The target was the Lgt1 glycosyltransferase domain-containing protein from Legionella.

Target sequence: MTYNFNPHRHVKIWLSKDKDSFLNLENRVRLVKMRDDNPEDEITFIYDSSLLSARAQLELQTFCKQYGIIAKDVRTEIIPFCATDNQQTLIALYEDEIGNLDTGGNLAAASDILRWLKPVYDSGIYSDFDI

Starting nanobody, numbered sequentially along the chain: QVQLVESGGGLVQAGGSLRLSCTASGRTSDILFVAWFRQAPGKERDRVSAILWSGRSTWYHDSVKGRFTISRDNAKNTVYLQMNSLKPEDTAVYYCAALVVTPESIPDENDYWGQGTQVTVSS

Predicted starting complex, target first:
Amino acid sequence: MTYNFNPHRHVKIWLSKDKDSFLNLENRVRLVKMRDDNPEDEITFIYDSSLLSARAQLELQTFCKQYGIIAKDVRTEIIPFCATDNQQTLIALYEDEIGNLDTGGNLAAASDILRWLKPVYDSGIYSDFDI
Amino acid sequence: QVQLVESGGGLVQAGGSLRLSCTASGRTSDILFVAWFRQAPGKERDRVSAILWSGRSTWYHDSVKGRFTISRDNAKNTVYLQMNSLKPEDTAVYYCAALVVTPESIPDENDYWGQGTQVTVSS
């Protein structure tokens, strides 16, 4: 965070409520604009494959490849690299949040947890999708 | 700097209840989460429950889910662990810990621990 100030490395996080859509159309447009405005910057998109159908995952990979965006799966590229007690506590909070979506779980709260995982904050400067 | 003080431990019969408190002081607005851990003699320290400081997210280990409730009172900078239906296997020293995030620190290096409070559950 404080010691990883590279304004040319960016992180976006999106946890989809719709298993058949990795990112809504409005935010896909925002990502494309970010790529267009920053042609030489590194843009990383964090997602959780457990929330997506296989088709949505394929669409995600195709989209990211088309726009030169690095896609990182929470399941294979984030969680396995979190070892400390604090990181394990954050993962536990994350897993309970997404496991209880039907009973009050909140994907925005889950995204806020992910941003503090070391592989995520090591990927660049986090920013929300703006409206 | 954050300081944490636990209280509320003691001796209780199986089936009984206790409420633990973890009161934070110092730069408490920078706390990301508070967690309860426990450690019985000769065993590894176990995560019991956690709560985001400024959010709604909570988590419980399966062994305590349904019996323990974590909550917070922001006005008192205090996190509570309500422990119901206590069992002898809940006997341990209970610790609260806080992870603090600031622009000047790496989150994994900025955690604070209380001194612990003993909970003993007799048959």

All structures and effects on binding described here are a model's predictions, presumably reasonable but not measured.

## Variant 1: F33Y/P103R

F33Y/P103R was predicted to be tolerated. In the binder's CDR1, F33 lay against target N86, T89, L90 and L93. Tyrosine kept the ring over T89, L90 and L93 and formed a hydrogen bond with N86. In CDR3, where P103 had made no lasting contact, arginine only grazed target M1 and T2. The starting design remained the template.

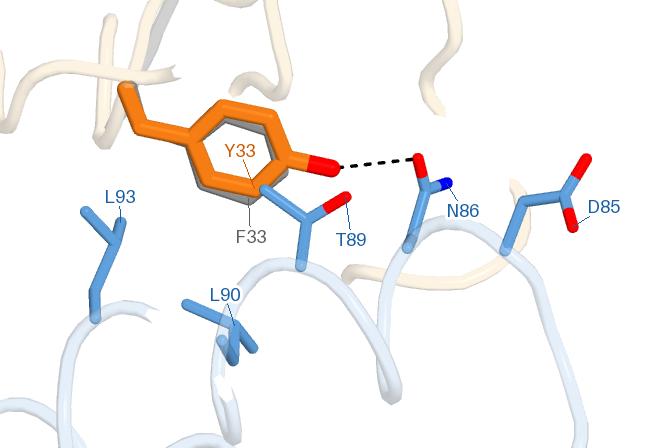
F33Y is shown with target N86, T89, L90 and L93, with the old side chain gray, the new one orange and target residues blue. Dashes in these pictures mark polar contacts in a single prediction; the text follows the consensus of the predictions, so the two can differ.

## Variant 2: L99F/V101Y

Predicted affinity fell with L99F/V101Y, and the pair was discarded. Both CDR3 positions kept their target partners, N86 for residue 99 and W116 for residue 101. Nearby, however, binder I106 lost target Y3 and binder P107 lost target W116. The larger rings may have displaced the loop, a cost apparently not repaid by gains such as a salt bridge from the binder's framework residue R47 to target D85.

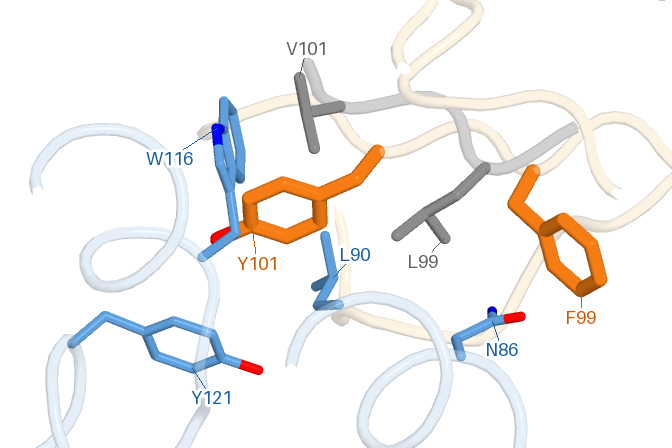
L99F/V101Y is shown with target N86, L90, W116 and Y121.

## Variant 3: W59R/S105T

W59R/S105T left predicted binding essentially unchanged, and the template stood. The CDR2 tryptophan had covered target A92, L93 and D96, whereas arginine retained only A92 and formed no salt bridge with D96. In CDR3, T105 exchanged the serine's faint contact with target Y3 for a backbone hydrogen bond to T2. Either the effects offset each other or both were small.

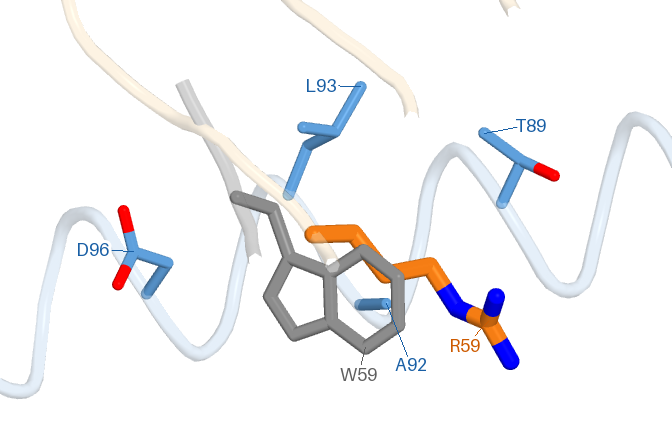
W59R is shown with target T89, A92, L93 and D96.

## Variant 4: S57Y/E104S

S57Y/E104S was predicted to be neutral and was not retained. In CDR2, the hydrogen bond from S57 to target E97 gave way to a tyrosine resting on E97 and A109. In CDR3, serine lost the backbone hydrogen bond that E104 had made with target T2. Added surface contact, including binder L99 reaching target L90, may have compensated for the lost bonds.

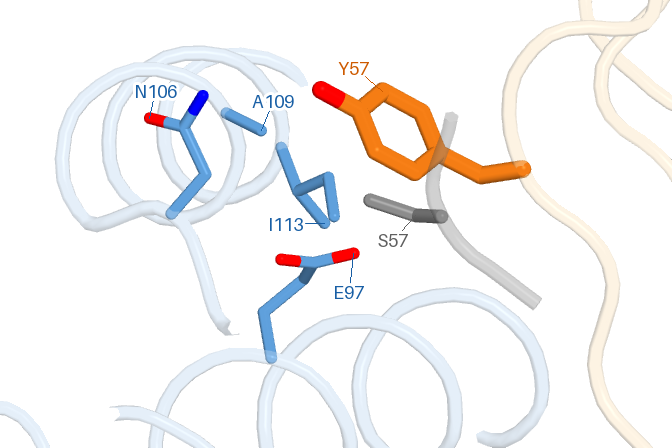
S57Y is shown with target E97, N106, A109 and I113.

## Variant 5: P103L/D108E

Predicted affinity held steady with P103L/D108E, so the template was kept. Binder residue 103 made no stable contact as either proline or leucine. D108, also in CDR3, had touched target T84 and hydrogen-bonded to Q87, and the longer glutamate did neither. These polar contacts therefore seemed dispensable.

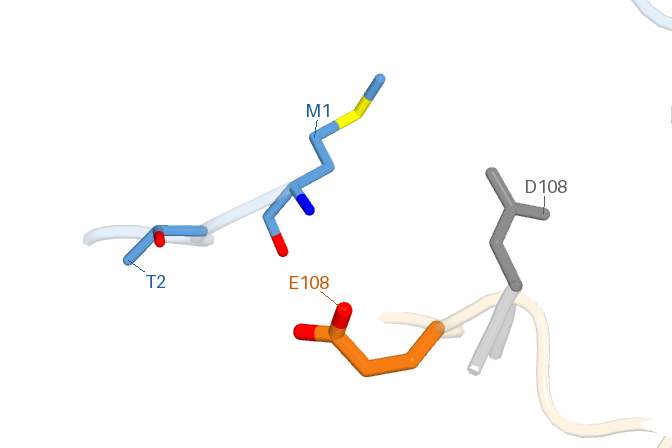
D108E is shown with target M1 and T2, with the old binder superposed on the new pose.

## Variant 6: S105G

S105G was predicted to boost binding and became the template. The CDR3 serine had only brushed target Y3, and glycine only brushed W116, so direct contact explained little. Elsewhere, binder R47 gained a salt bridge and a hydrogen bond to the backbone of target D85, and binder S57 settled against target E97. Glycine permits backbone conformations that other residues disfavor, which may have let the nanobody seat more comfortably.

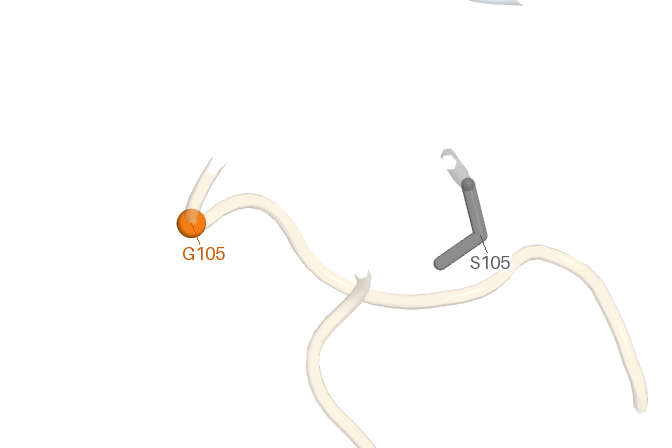
S105G is shown with the old binder superposed on the new pose and no target residue near enough to draw.

## Variant 7: L32I/E104D

Predicted affinity rose with L32I/E104D, and both mutations entered the template. In CDR1, isoleucine preserved the leucine's hydrophobic contact with target W116. In CDR3, E104 had by now been lying against target M1 and F5, whereas aspartate met T2 and Y3 and hydrogen-bonded to the Y3 backbone. The shorter acid may have fitted the target's N-terminal loop better, although its effect was not separated from that of L32I.

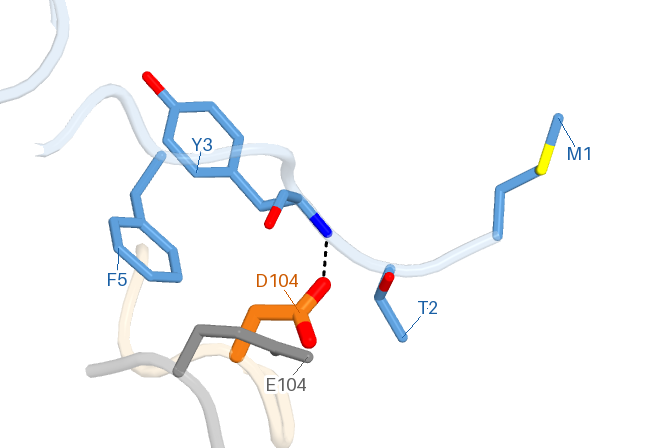
E104D is shown with target M1, T2, Y3 and F5.

## Variant 8: I32F/F33M

I32F/F33M was predicted to diminish binding and was set aside. Binder F32 extended beyond target W116 to L90 and I113, while M33 kept the partners of the ring it replaced. Yet binder R47 lost its bonds to target D85, and binder D104 left target T2. Despite a new salt bridge between binder E109 and target K118, redistributing bulk in CDR1 appeared to unsettle the wider interface.

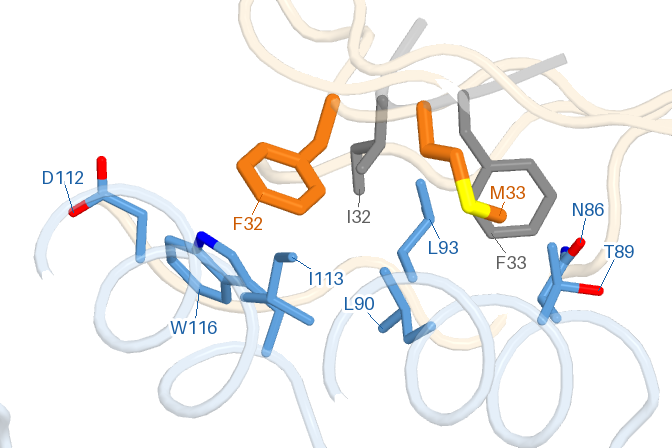
I32F/F33M is shown with target N86, T89, L90, L93, I113 and W116.

## Variant 9: F33W/I51L

F33W/I51L was predicted to be tolerated, without displacing the template. Binder W33 covered the same target patch as phenylalanine and added a hydrogen bond to the N86 backbone. CDR2 residue 51 stayed at the margin of target L93, while the neighboring binder L52 lost contact with it. As with tyrosine, a different aromatic ring seemed to fit position 33 without obvious benefit.

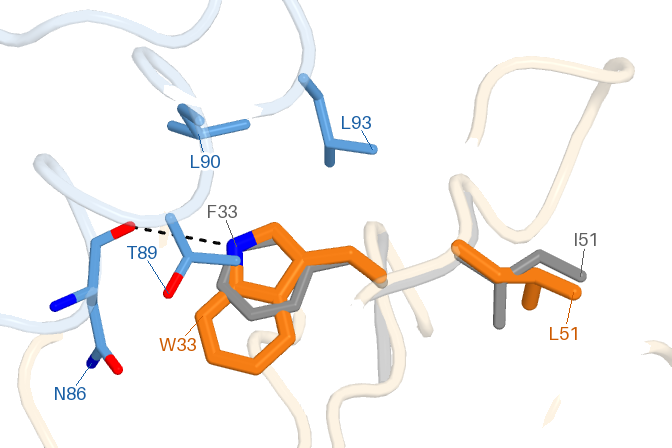
F33W/I51L is shown with target N86, T89, L90 and L93.

## Variant 10: D104E/G105S

With D104E/G105S, predicted affinity fell sharply, and the template was unchanged. Binder E104 lost the aspartate's contacts with target Y3, including the hydrogen bond, and scarcely reached T2. S105 skimmed Y3, where glycine had made no persistent contact. Because this variant restored the original CDR3 while keeping I32, it suggested that the earlier gains depended mainly on the loop.

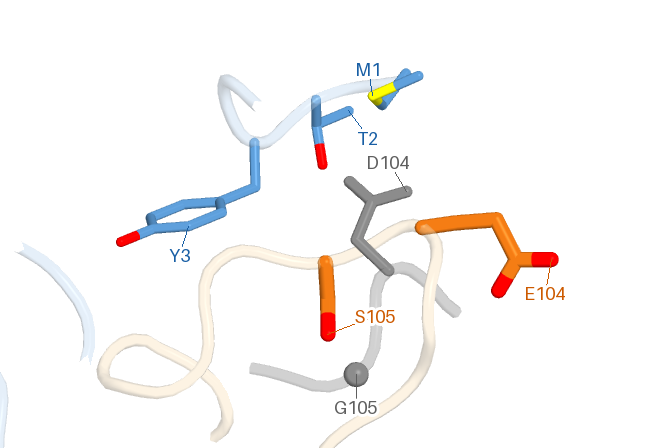
D104E/G105S is shown with target M1, T2 and Y3.

## Variant 11: L52V/A98W

L52V/A98W was predicted to be advantageous and was carried forward as the template. In CDR2, the smaller valine maintained the leucine's hydrophobic contacts with target L93 and I113. In CDR3, A98 had lightly touched target N86, whereas tryptophan had no consistent target partner. The contacts did not explain the gain, and neither mutation could be credited alone.

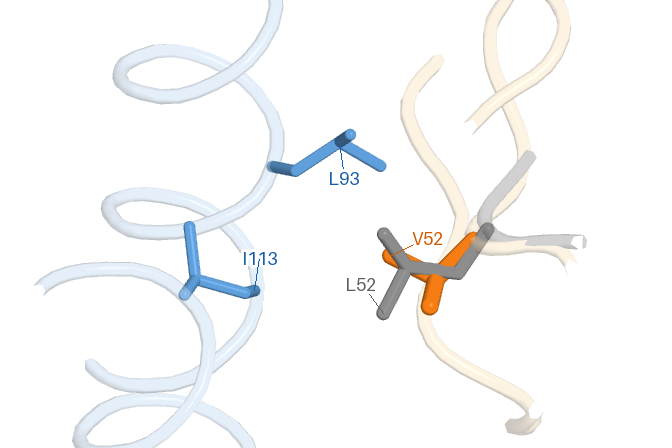
L52V is shown with target L93 and I113.

## Variant 12: F33D/S57D

F33D/S57D was predicted to be severely damaging and was rejected. Binder D33 retained only L93 from the target patch that the ring had covered, placing a charge beside nonpolar surface. Binder D57 replaced the hydrogen bond to target E97 with a nearby like charge, and binder V52 lost target I113. Both poorer hydrophobic burial and electrostatic repulsion probably contributed.

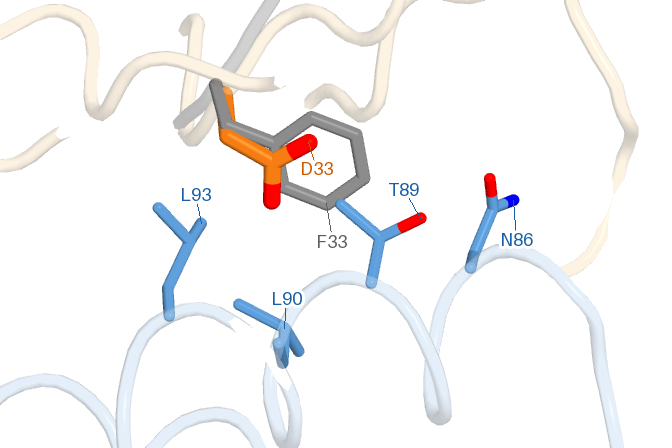
F33D is shown with target N86, T89, L90 and L93.

## Variant 13: A50L/P107E

A50L/P107E was predicted to diminish binding greatly and was not adopted. The nanobody took up a different pose. CDR2 residue A50 had sat against target L93, which the larger leucine hardly reached. In CDR3, P107 had lain against target W116 and Y121, whereas glutamate found no stable partner. Crowding at position 50 or a charge facing the aromatic rings could each have disfavored the former pose.

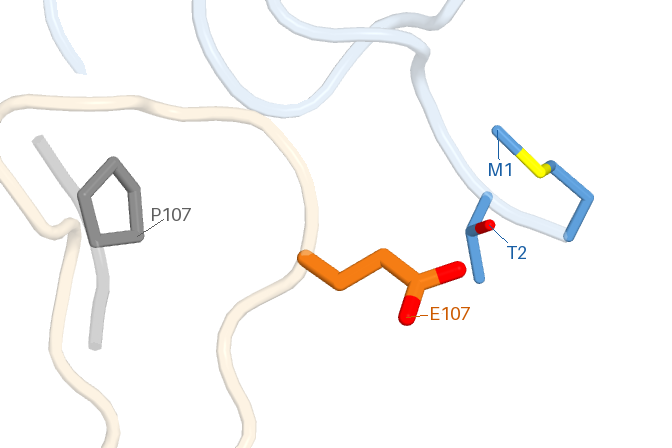
P107E is shown with target M1 and T2, with the old binder superposed on the new pose.

## Variant 14: F33L/I106L

Predicted affinity declined with F33L/I106L, leaving the template in place. Binder L33 still met target N86, T89 and L90 but no longer L93, while L106 in CDR3 kept the isoleucine's contacts with target Y3 and Y121. Some contacts formed elsewhere, but the R47 salt bridge to target D85 was lost, and binder A50 and V52 parted from target L93 and I113, respectively. Leucine may have been too small to replace the ring.

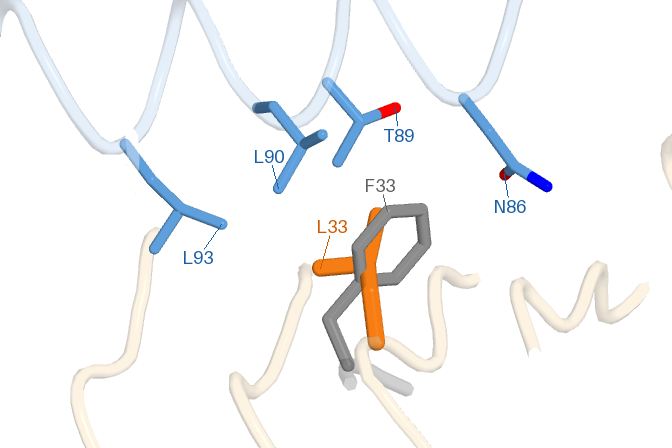
F33L is shown with target N86, T89, L90 and L93.

## Variant 15: T58S/D111W

T58S/D111W caused a large fall in predicted affinity and was dropped. In CDR2, serine lost the threonine's slight contacts with target L93 and D96. In CDR3, D111 had been only just touching target N86, whereas tryptophan pressed against N86, T89 and L90. The pose shifted, separating binder F33 from target N86 and binder R47 from target D85. The indole probably competed for surface that F33 already occupied.

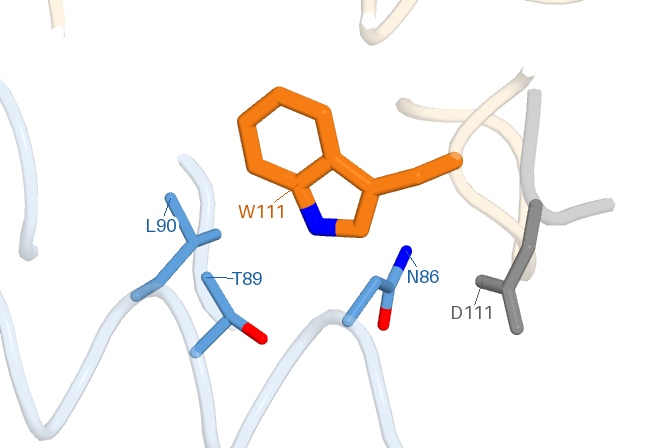
D111W is shown with target N86, T89 and L90, with the old binder superposed on the new pose.

## Variant 16: A35N/P107I

A35N/P107I was predicted to be strongly damaging, and the template was retained. In CDR1, A35 had been marginally in contact with target T89, and asparagine added hydrogen bonds to N86 and T89. Binder I107 kept the proline's partners, target W116 and Y121. However, R47 again lost its bonds to target D85, and binder A50 lost target L93. Extra bulk at position 35 or the loss of proline's backbone constraint may have outweighed the new bonds.

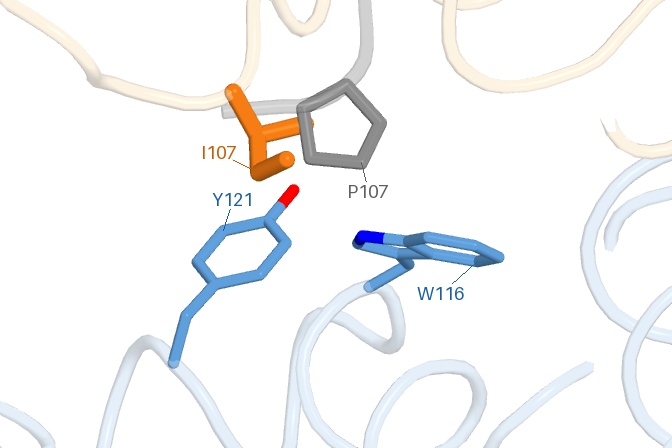
P107I is shown with target W116 and Y121.

## Variant 17: F33G/D104I

Predicted affinity dropped steeply with F33G/D104I, which was also discarded. Binder G33 lost all stable contact with target N86, T89, L90 and L93, while I104 touched target Y3 as the aspartate had. Removal of the ring was the likelier cause, though the mutations were not tested separately.

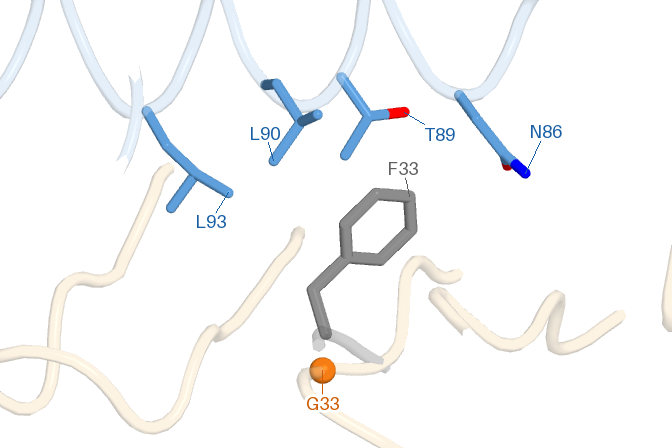
F33G is shown with target N86, T89, L90 and L93.

## The resulting design and the target's preferences

The best design was variant 11, which carried L32I/L52V/A98W/E104D/S105G. It had a confidently modelled interface and was predicted to bind far better than the starting nanobody.

Final sequence: QVQLVESGGGLVQAGGSLRLSCTASGRTSDIIFVAWFRQAPGKERDRVSAIVWSGRSTWYHDSVKGRFTISRDNAKNTVYLQMNSLKPEDTAVYYCAWLVVTPDGIPDENDYWGQGTQVTVSS

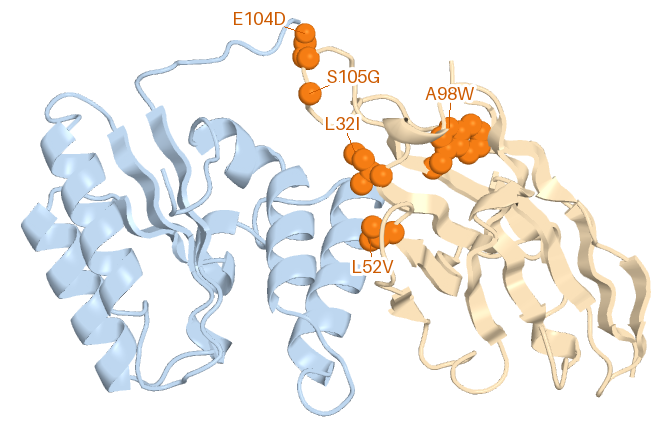
The whole final complex is shown with the target pale blue, the binder pale orange and side chains that differ from the start as orange spheres.

The predictions favored an aromatic residue at binder position 33, covering the helical surface formed by target N86, T89, L90 and L93. Tyrosine and tryptophan were tolerated, whereas every variant with a nonaromatic residue there fared worse, albeit always alongside a second mutation. Compact nonpolar side chains suited the surroundings, with binder A50 and V52 against target L93, I32 and V101 against W116, and I106 and P107 against the aromatic surface of Y3, W116 and Y121.

Among the polar contacts, the predictions favored binder R47 paired with target D85 and an uncharged residue at position 57 beside target E97. In CDR3, they preferred D104 followed by G105 near the target's N-terminal loop. Changes to avoid, all inferred from paired mutations, were acids at binder positions 33, 57 and 107, replacement of P107, and added bulk at 32, 35, 50, 99, 101 or 111. New hydrogen bonds and larger side chains generally brought no predicted benefit when they disturbed the existing fit.